Biochemist: What is the target?

Structural biologist: It is PCu(A)C, a bacterial copper chaperone. The site is a patch of strands and neighbouring loops, where methionines and isoleucines lie among polar residues.

Biochemist: The target sequence is: MKRLSFFLIFFSLIASGNANAHIEVSNSWARLIPNGMGALFLEIQNSHSEPDILIKASSPNAKSVMIHKTERKNNITSMQHLMKGINIPANGNISLKPGSYHIMLSGLDKSLELGDKIEVTLEFNKNKSITVQPVLKIKPPIYN

The starting nanobody, numbered sequentially along the chain, is: EVQLVESGGGLVQAGGSLRLSCVASGIDVEKNYLAWYRQPPGNERDWVATIFDDSLKYADSVKGRFTVSRDNAKNTLYLQMNSLEPEDTATYYCWDIIGGIWGQGTLVTVSS

The two are predicted to dock like this:
């Protein structure tokens, strides 16, 4: 007589340790400015059903990192430092590009040259931080 | 649309002075980051000076001879160039740092 033993296989779905699966950052690059400055541009996609905030950014390559908004008033463009960060809409995106938002880097290492990569960490209110390695350029990347 | 128009270039003797203007439209020179660059004949563009917030920065080669200023009422950036040398011969450009917009340039020729 063969005993039929049913082995119950418990499949445990281990959730990814990456809580940032709903926030994606792409197309990061930085305009290198002589005098140790840089302007960082990138795309943020929020696939989450709830909004988030990019509250700040930091870099080991810079002494200061500040979030700026480009404002247009009476067809005149000017910049404003955003102390409270950038709202990221639910199921939406935000482009950090010339004419909208950018991240200003100050006190960059003098040894940095065009084509080098720097490290920038983006801190969100609800999601885990995301680190990007933008390339230092004068012009935007060819393929966006 | 942002536009930058440089003027005031010309032929000047060594030791002379020249003032360049960069008239901006579509951008507020008071509240944006602007720079002067120059391109010597047969060479790449070189940084000359940057104005951001209330800070002025100069390349070592022009420090003490060149001065950047603004006239906010005319929405104009200036480059005062004193004690000019033949090595200062170049096309001079105004640059909107964040927007990435260049002017058309103005030629400065310094003869010995």

How does it sit on the target?

Structural biologist: Every structure and binding change here is a computer prediction, with nothing measured. CDR1 runs along target residues T77 to M79 and reaches M37 and M104. CDR2 and framework residue W47 cover the target's P34 to M37 stretch, while CDR3 meets its R31, I33 and H102.

Biochemist: The first round tries I97V in CDR3. What happens?

Structural biologist: Predicted binding is essentially unchanged, so the start remains the working design. Valine is a carbon shorter than isoleucine, but it keeps both the backbone hydrogen bond to target R31 and the nonpolar contact with target I33.

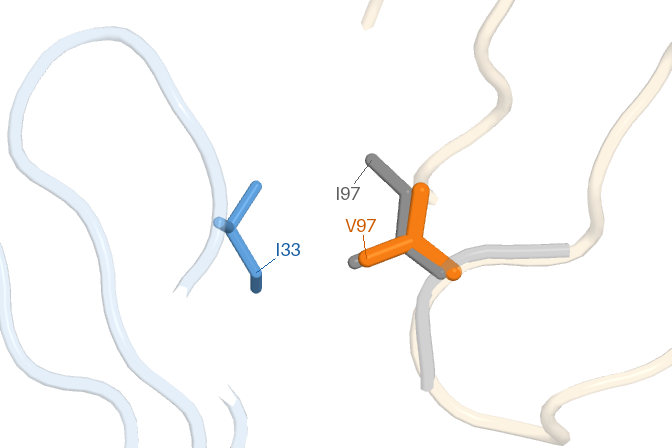
I97V is shown near target I33, with the old side chain gray, the new one orange and target residues blue. The close-ups each come from a single predicted structure, whose polar contacts are dashed; the text counts only contacts that most of the models share.

Biochemist: What about Y33D, in CDR1?

Structural biologist: It reduces predicted binding and is dropped. The tyrosine lies against target M37, M79 and M104, whereas the aspartate cannot be placed reliably. A short, charged side chain probably suits those methionines poorly, since it covers little of them and is costly to take out of water.

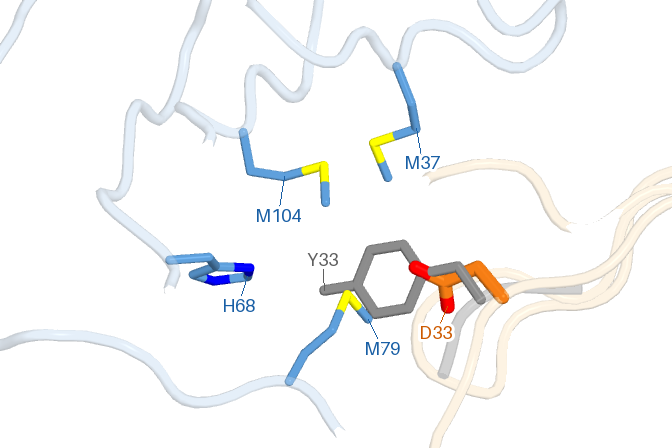
Y33D is shown with target M37, H68, M79 and M104.

Biochemist: And I97V together with G99F, both in CDR3?

Structural biologist: Predicted binding stays about level, and neither is kept. V97 again preserves the isoleucine's contacts. The binder's G99 only grazes target R31 and P98, while phenylalanine rests against the target's T77, P98 and G99. Binder W95 also loses contact with target I138, so gains and losses may cancel.

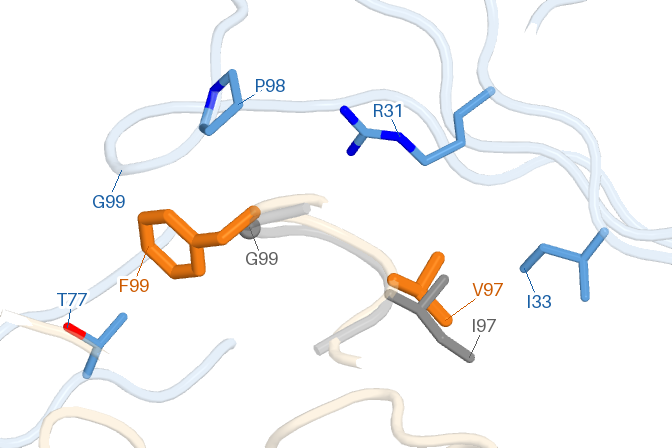
G99F and I97V are shown with the target's R31, I33, T77, P98 and G99.

Biochemist: How does K57Q fare in CDR2?

Structural biologist: There is no real change in predicted binding, so lysine stays. Both side chains touch target N35, and glutamine adds a hydrogen bond to it. That bond may merely replace one that the amides would make with water.

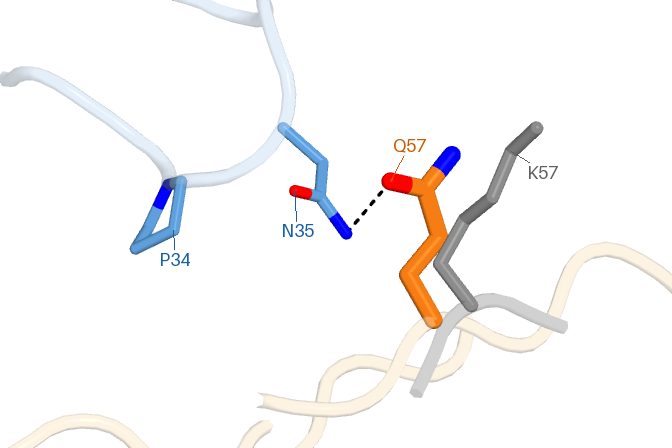
K57Q is shown beside target P34 and N35.

Biochemist: What does D28L do in CDR1?

Structural biologist: It leaves predicted binding much the same and is not adopted. Leucine adds a nonpolar contact with target I76, but the main-chain hydrogen bond to target T77 is there with either residue. The backbone seems to matter more here than the side chain.

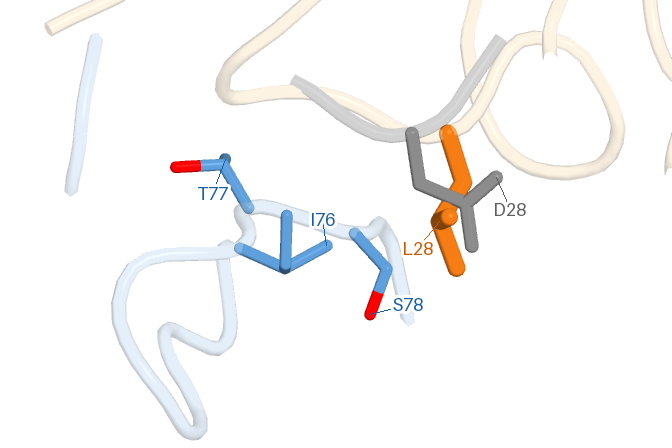
D28L is shown with target I76, T77 and S78.

Biochemist: Now take G26N in CDR1 with G100P in CDR3.

Structural biologist: Predicted binding is improved, and both enter the working design. G26 hydrogen-bonds to target T77 through its backbone. Asparagine keeps the link between the main chains, and also touches and hydrogen-bonds to target N75. Proline, like the glycine before it, only brushes target R31, though it may stiffen the loop. Binder W95 loses its contact with target I138. Since the mutations come together, neither can be credited alone.

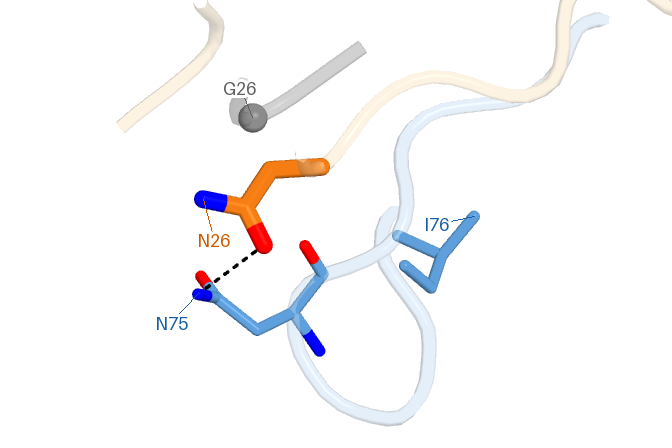
G26N is shown with target N75 and I76.

Biochemist: What about its neighbour, with I27N?

Structural biologist: Predicted binding is sharply reduced, so isoleucine stays. It rests against target T77, while the asparagine's position is uncertain. A nonpolar side chain here may brace the stretch of CDR1 that pairs with the target's backbone.

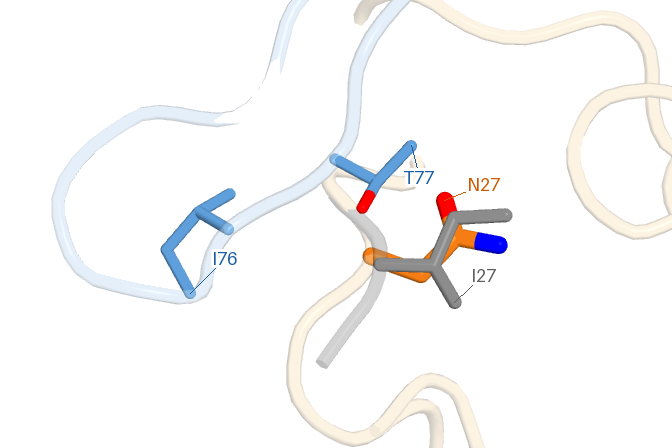
I27N is shown with target I76 and T77.

Biochemist: And F52V, in CDR2?

Structural biologist: Predicted binding hardly moves, and phenylalanine is retained. Valine still reaches target M37, and elsewhere binder W102 picks up a contact with target P141. A smaller nonpolar group appears adequate for this methionine.

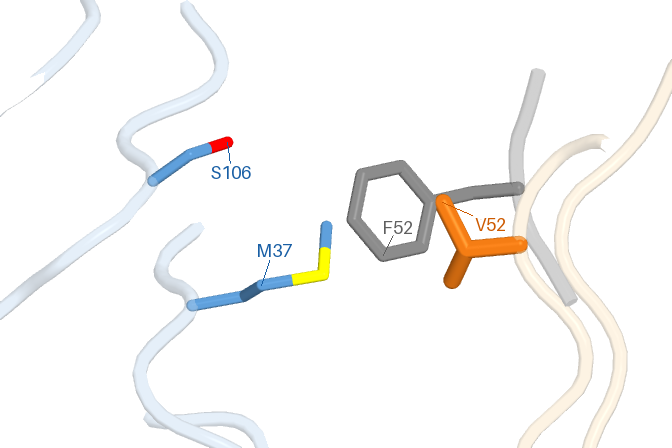
F52V is shown with target M37 and S106.

Biochemist: How does Y33F compare with the working design?

Structural biologist: It improves predicted binding and is carried forward. In the working design, the tyrosine touches target M79 and M104; phenylalanine meets the target's I33, M37 and M104. Binder F52 also gains target M104, and binder N32 gains a hydrogen bond to the backbone of target M79. Removing the hydroxyl probably lets the ring settle more comfortably into these oily surroundings.

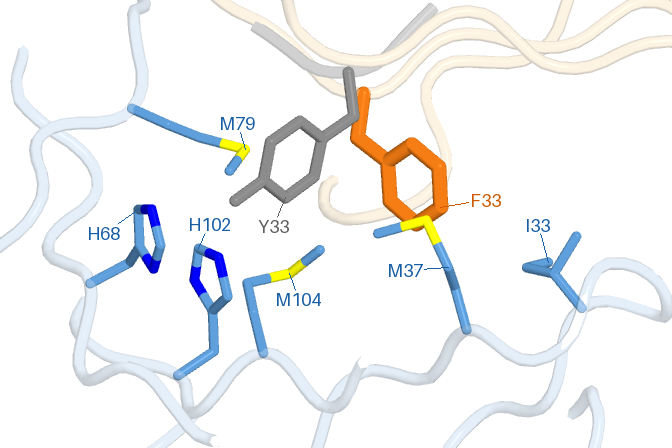
Y33F is shown with the target's I33, M37, H68, M79, H102 and M104.

Biochemist: What if I27L and F33L are made together?

Structural biologist: Predicted binding is about the same, so neither is taken up. L27 only skims target I76 and T77, where isoleucine sits against T77. L33 keeps target M37 and M104, and trades target I33 for M79. Binder I98 gains target M79, while binder F52 loses M37 and M104. The pair seems tolerated, perhaps because both positions stay nonpolar.

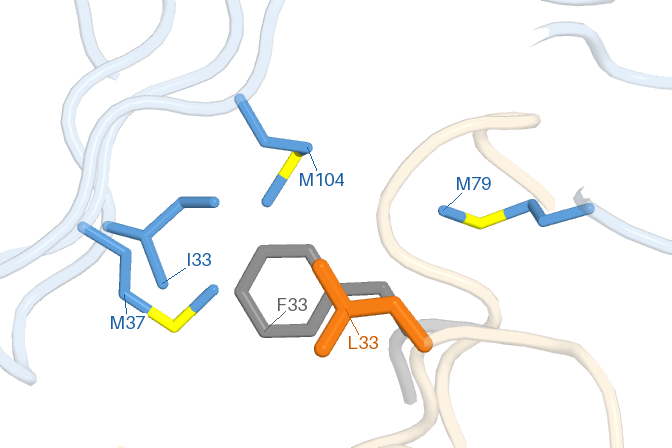
F33L is shown with the target's I33, M37, M79 and M104.

Biochemist: What comes of N32S, in CDR1?

Structural biologist: Predicted binding improves, and serine joins the working design. Asparagine hydrogen-bonds to the backbone of target T77 and M79 and touches S78, whereas serine makes only glancing contact with T77 and M79. The contacts do not explain the gain, although a smaller residue might ease crowding.

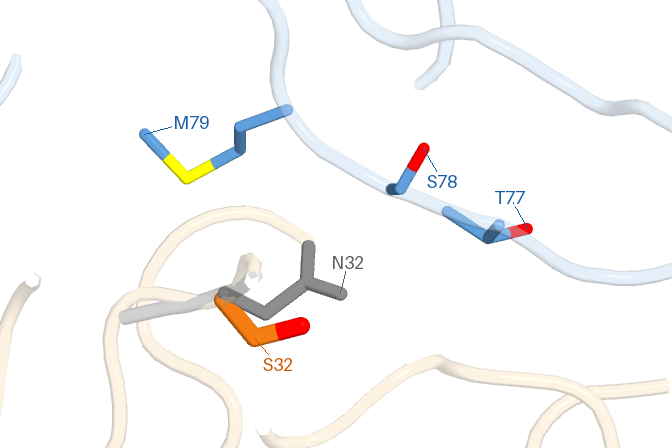
N32S is shown with target T77, S78 and M79.

Biochemist: And I98Y, in CDR3?

Structural biologist: That brings a large reduction in predicted binding, and it is discarded. Isoleucine sits against target H102, but tyrosine has no dependable placement. Its long, rigid ring and polar tip may not fit the space that isoleucine occupies.

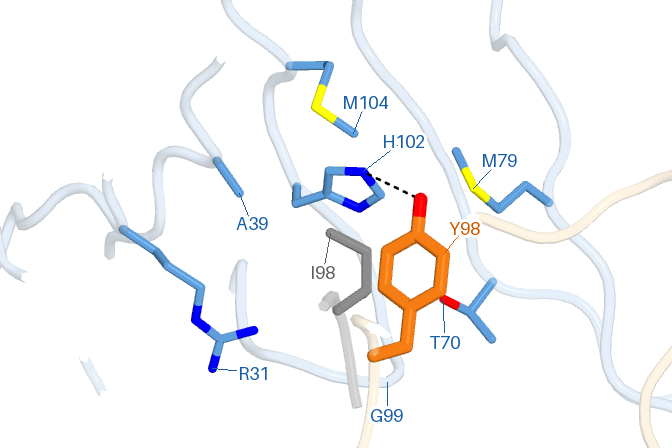
I98Y is shown with the target's R31, A39, T70, M79, G99, H102 and M104.

Biochemist: What does I97V do in the current working design?

Structural biologist: Here predicted binding is improved, and valine is kept. Either residue makes the backbone hydrogen bond to target R31 and touches target I33, and elsewhere binder K57 loses contact with target N35. None of that accounts for the gain. The same mutation is neutral in the starting design, so its effect may depend on the mutations adopted since.

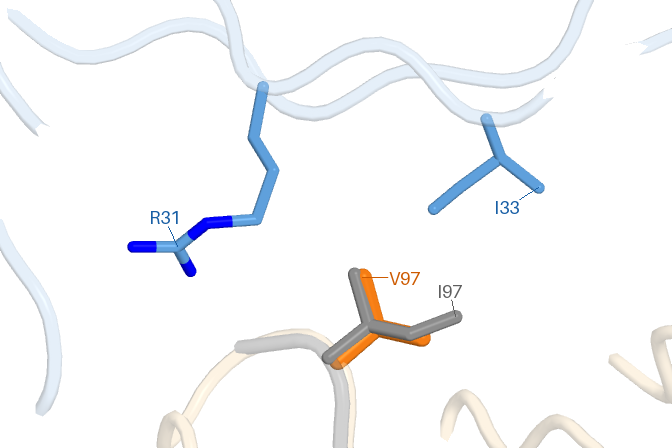
I97V is shown with target R31 and I33.

Biochemist: How about A59V, in CDR2?

Structural biologist: Predicted binding is effectively unchanged, and alanine stays. Neither residue makes lasting contact with the target, which probably explains the indifference. Binder K57 regains its contact with target N35, to no evident benefit.

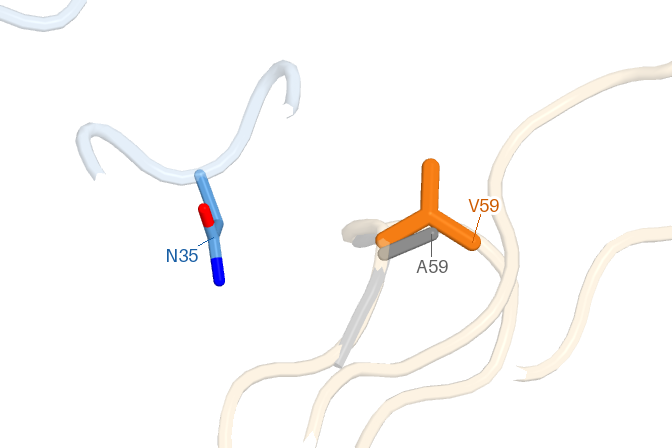
A59V is shown with target N35.

Biochemist: And F33W in CDR1 combined with G99V in CDR3?

Structural biologist: Predicted binding is greatly reduced, and both are dropped. Tryptophan keeps the phenylalanine's contacts with the target's I33, M37, M79 and M104, and extends to G38 and A39. V99 skims target T77 and P98, where glycine skims just P98. Binder N26 and Y37 gain contact with target N75 and P140, respectively, but binder I27 loses target T77, W47 loses I33 and F52 loses M37. The added bulk may push the nanobody out of position, though either mutation could be responsible.

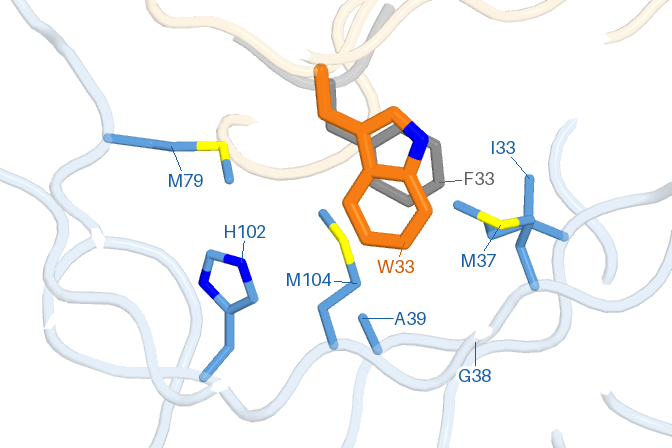
F33W is shown with the target's I33, M37, G38, A39, M79, H102 and M104.

Biochemist: Which design comes out best overall?

Structural biologist: The one carrying G26N, N32S, Y33F, I97V and G100P. Its predicted binding is greatly improved over the start, and its interface is modelled with confidence.

Its sequence is: EVQLVESGGGLVQAGGSLRLSCVASNIDVEKSFLAWYRQPPGNERDWVATIFDDSLKYADSVKGRFTVSRDNAKNTLYLQMNSLEPEDTATYYCWDVIGPIWGQGTLVTVSS

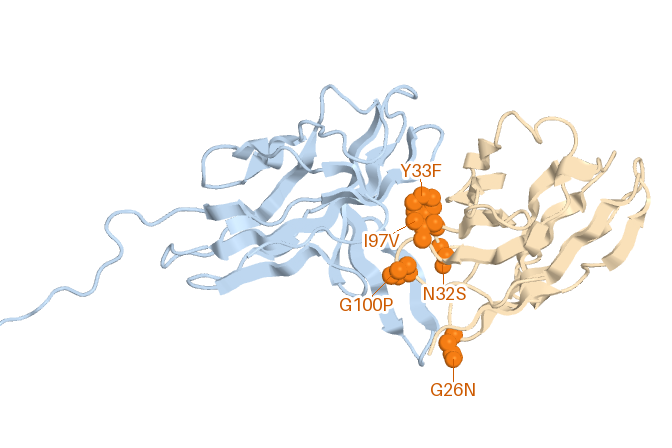
The whole final complex is shown with the target pale blue, the binder pale orange and the side chains that differ from the start as orange spheres.

Biochemist: So what does this target want from a binder?

Structural biologist: The predictions favor a nonpolar centre flanked by backbone hydrogen bonds. At the centre, binder F33 covers the target's I33, M37, M79 and M104, with F52 alongside, where valine is also tolerated. On one flank, binder N26, D28 and K31 pair with the main chain of target T77 and M79, and N26 also bonds to target N75. This stretch does best with nonpolar isoleucine at binder position 27 and a small serine at 32.

On the other flank, binder V97 and I98 use their backbones to hold target R31, while their compact, branched side chains meet target I33 and H102. Binder W95 and P100 also lie against target R31. Binder W47 covers the target's I33 to N35, and the backbone of binder Y58 bonds to that N35.

The predictions argue against aspartate at binder position 33, asparagine at 27, tyrosine at 98, and tryptophan at 33 combined with valine at 99. Extra contacts at the margins, as from D28L or K57Q, bring no clear predicted gain, so the better prospect is a close, uncrowded fit over the methionines with the backbone pairing preserved.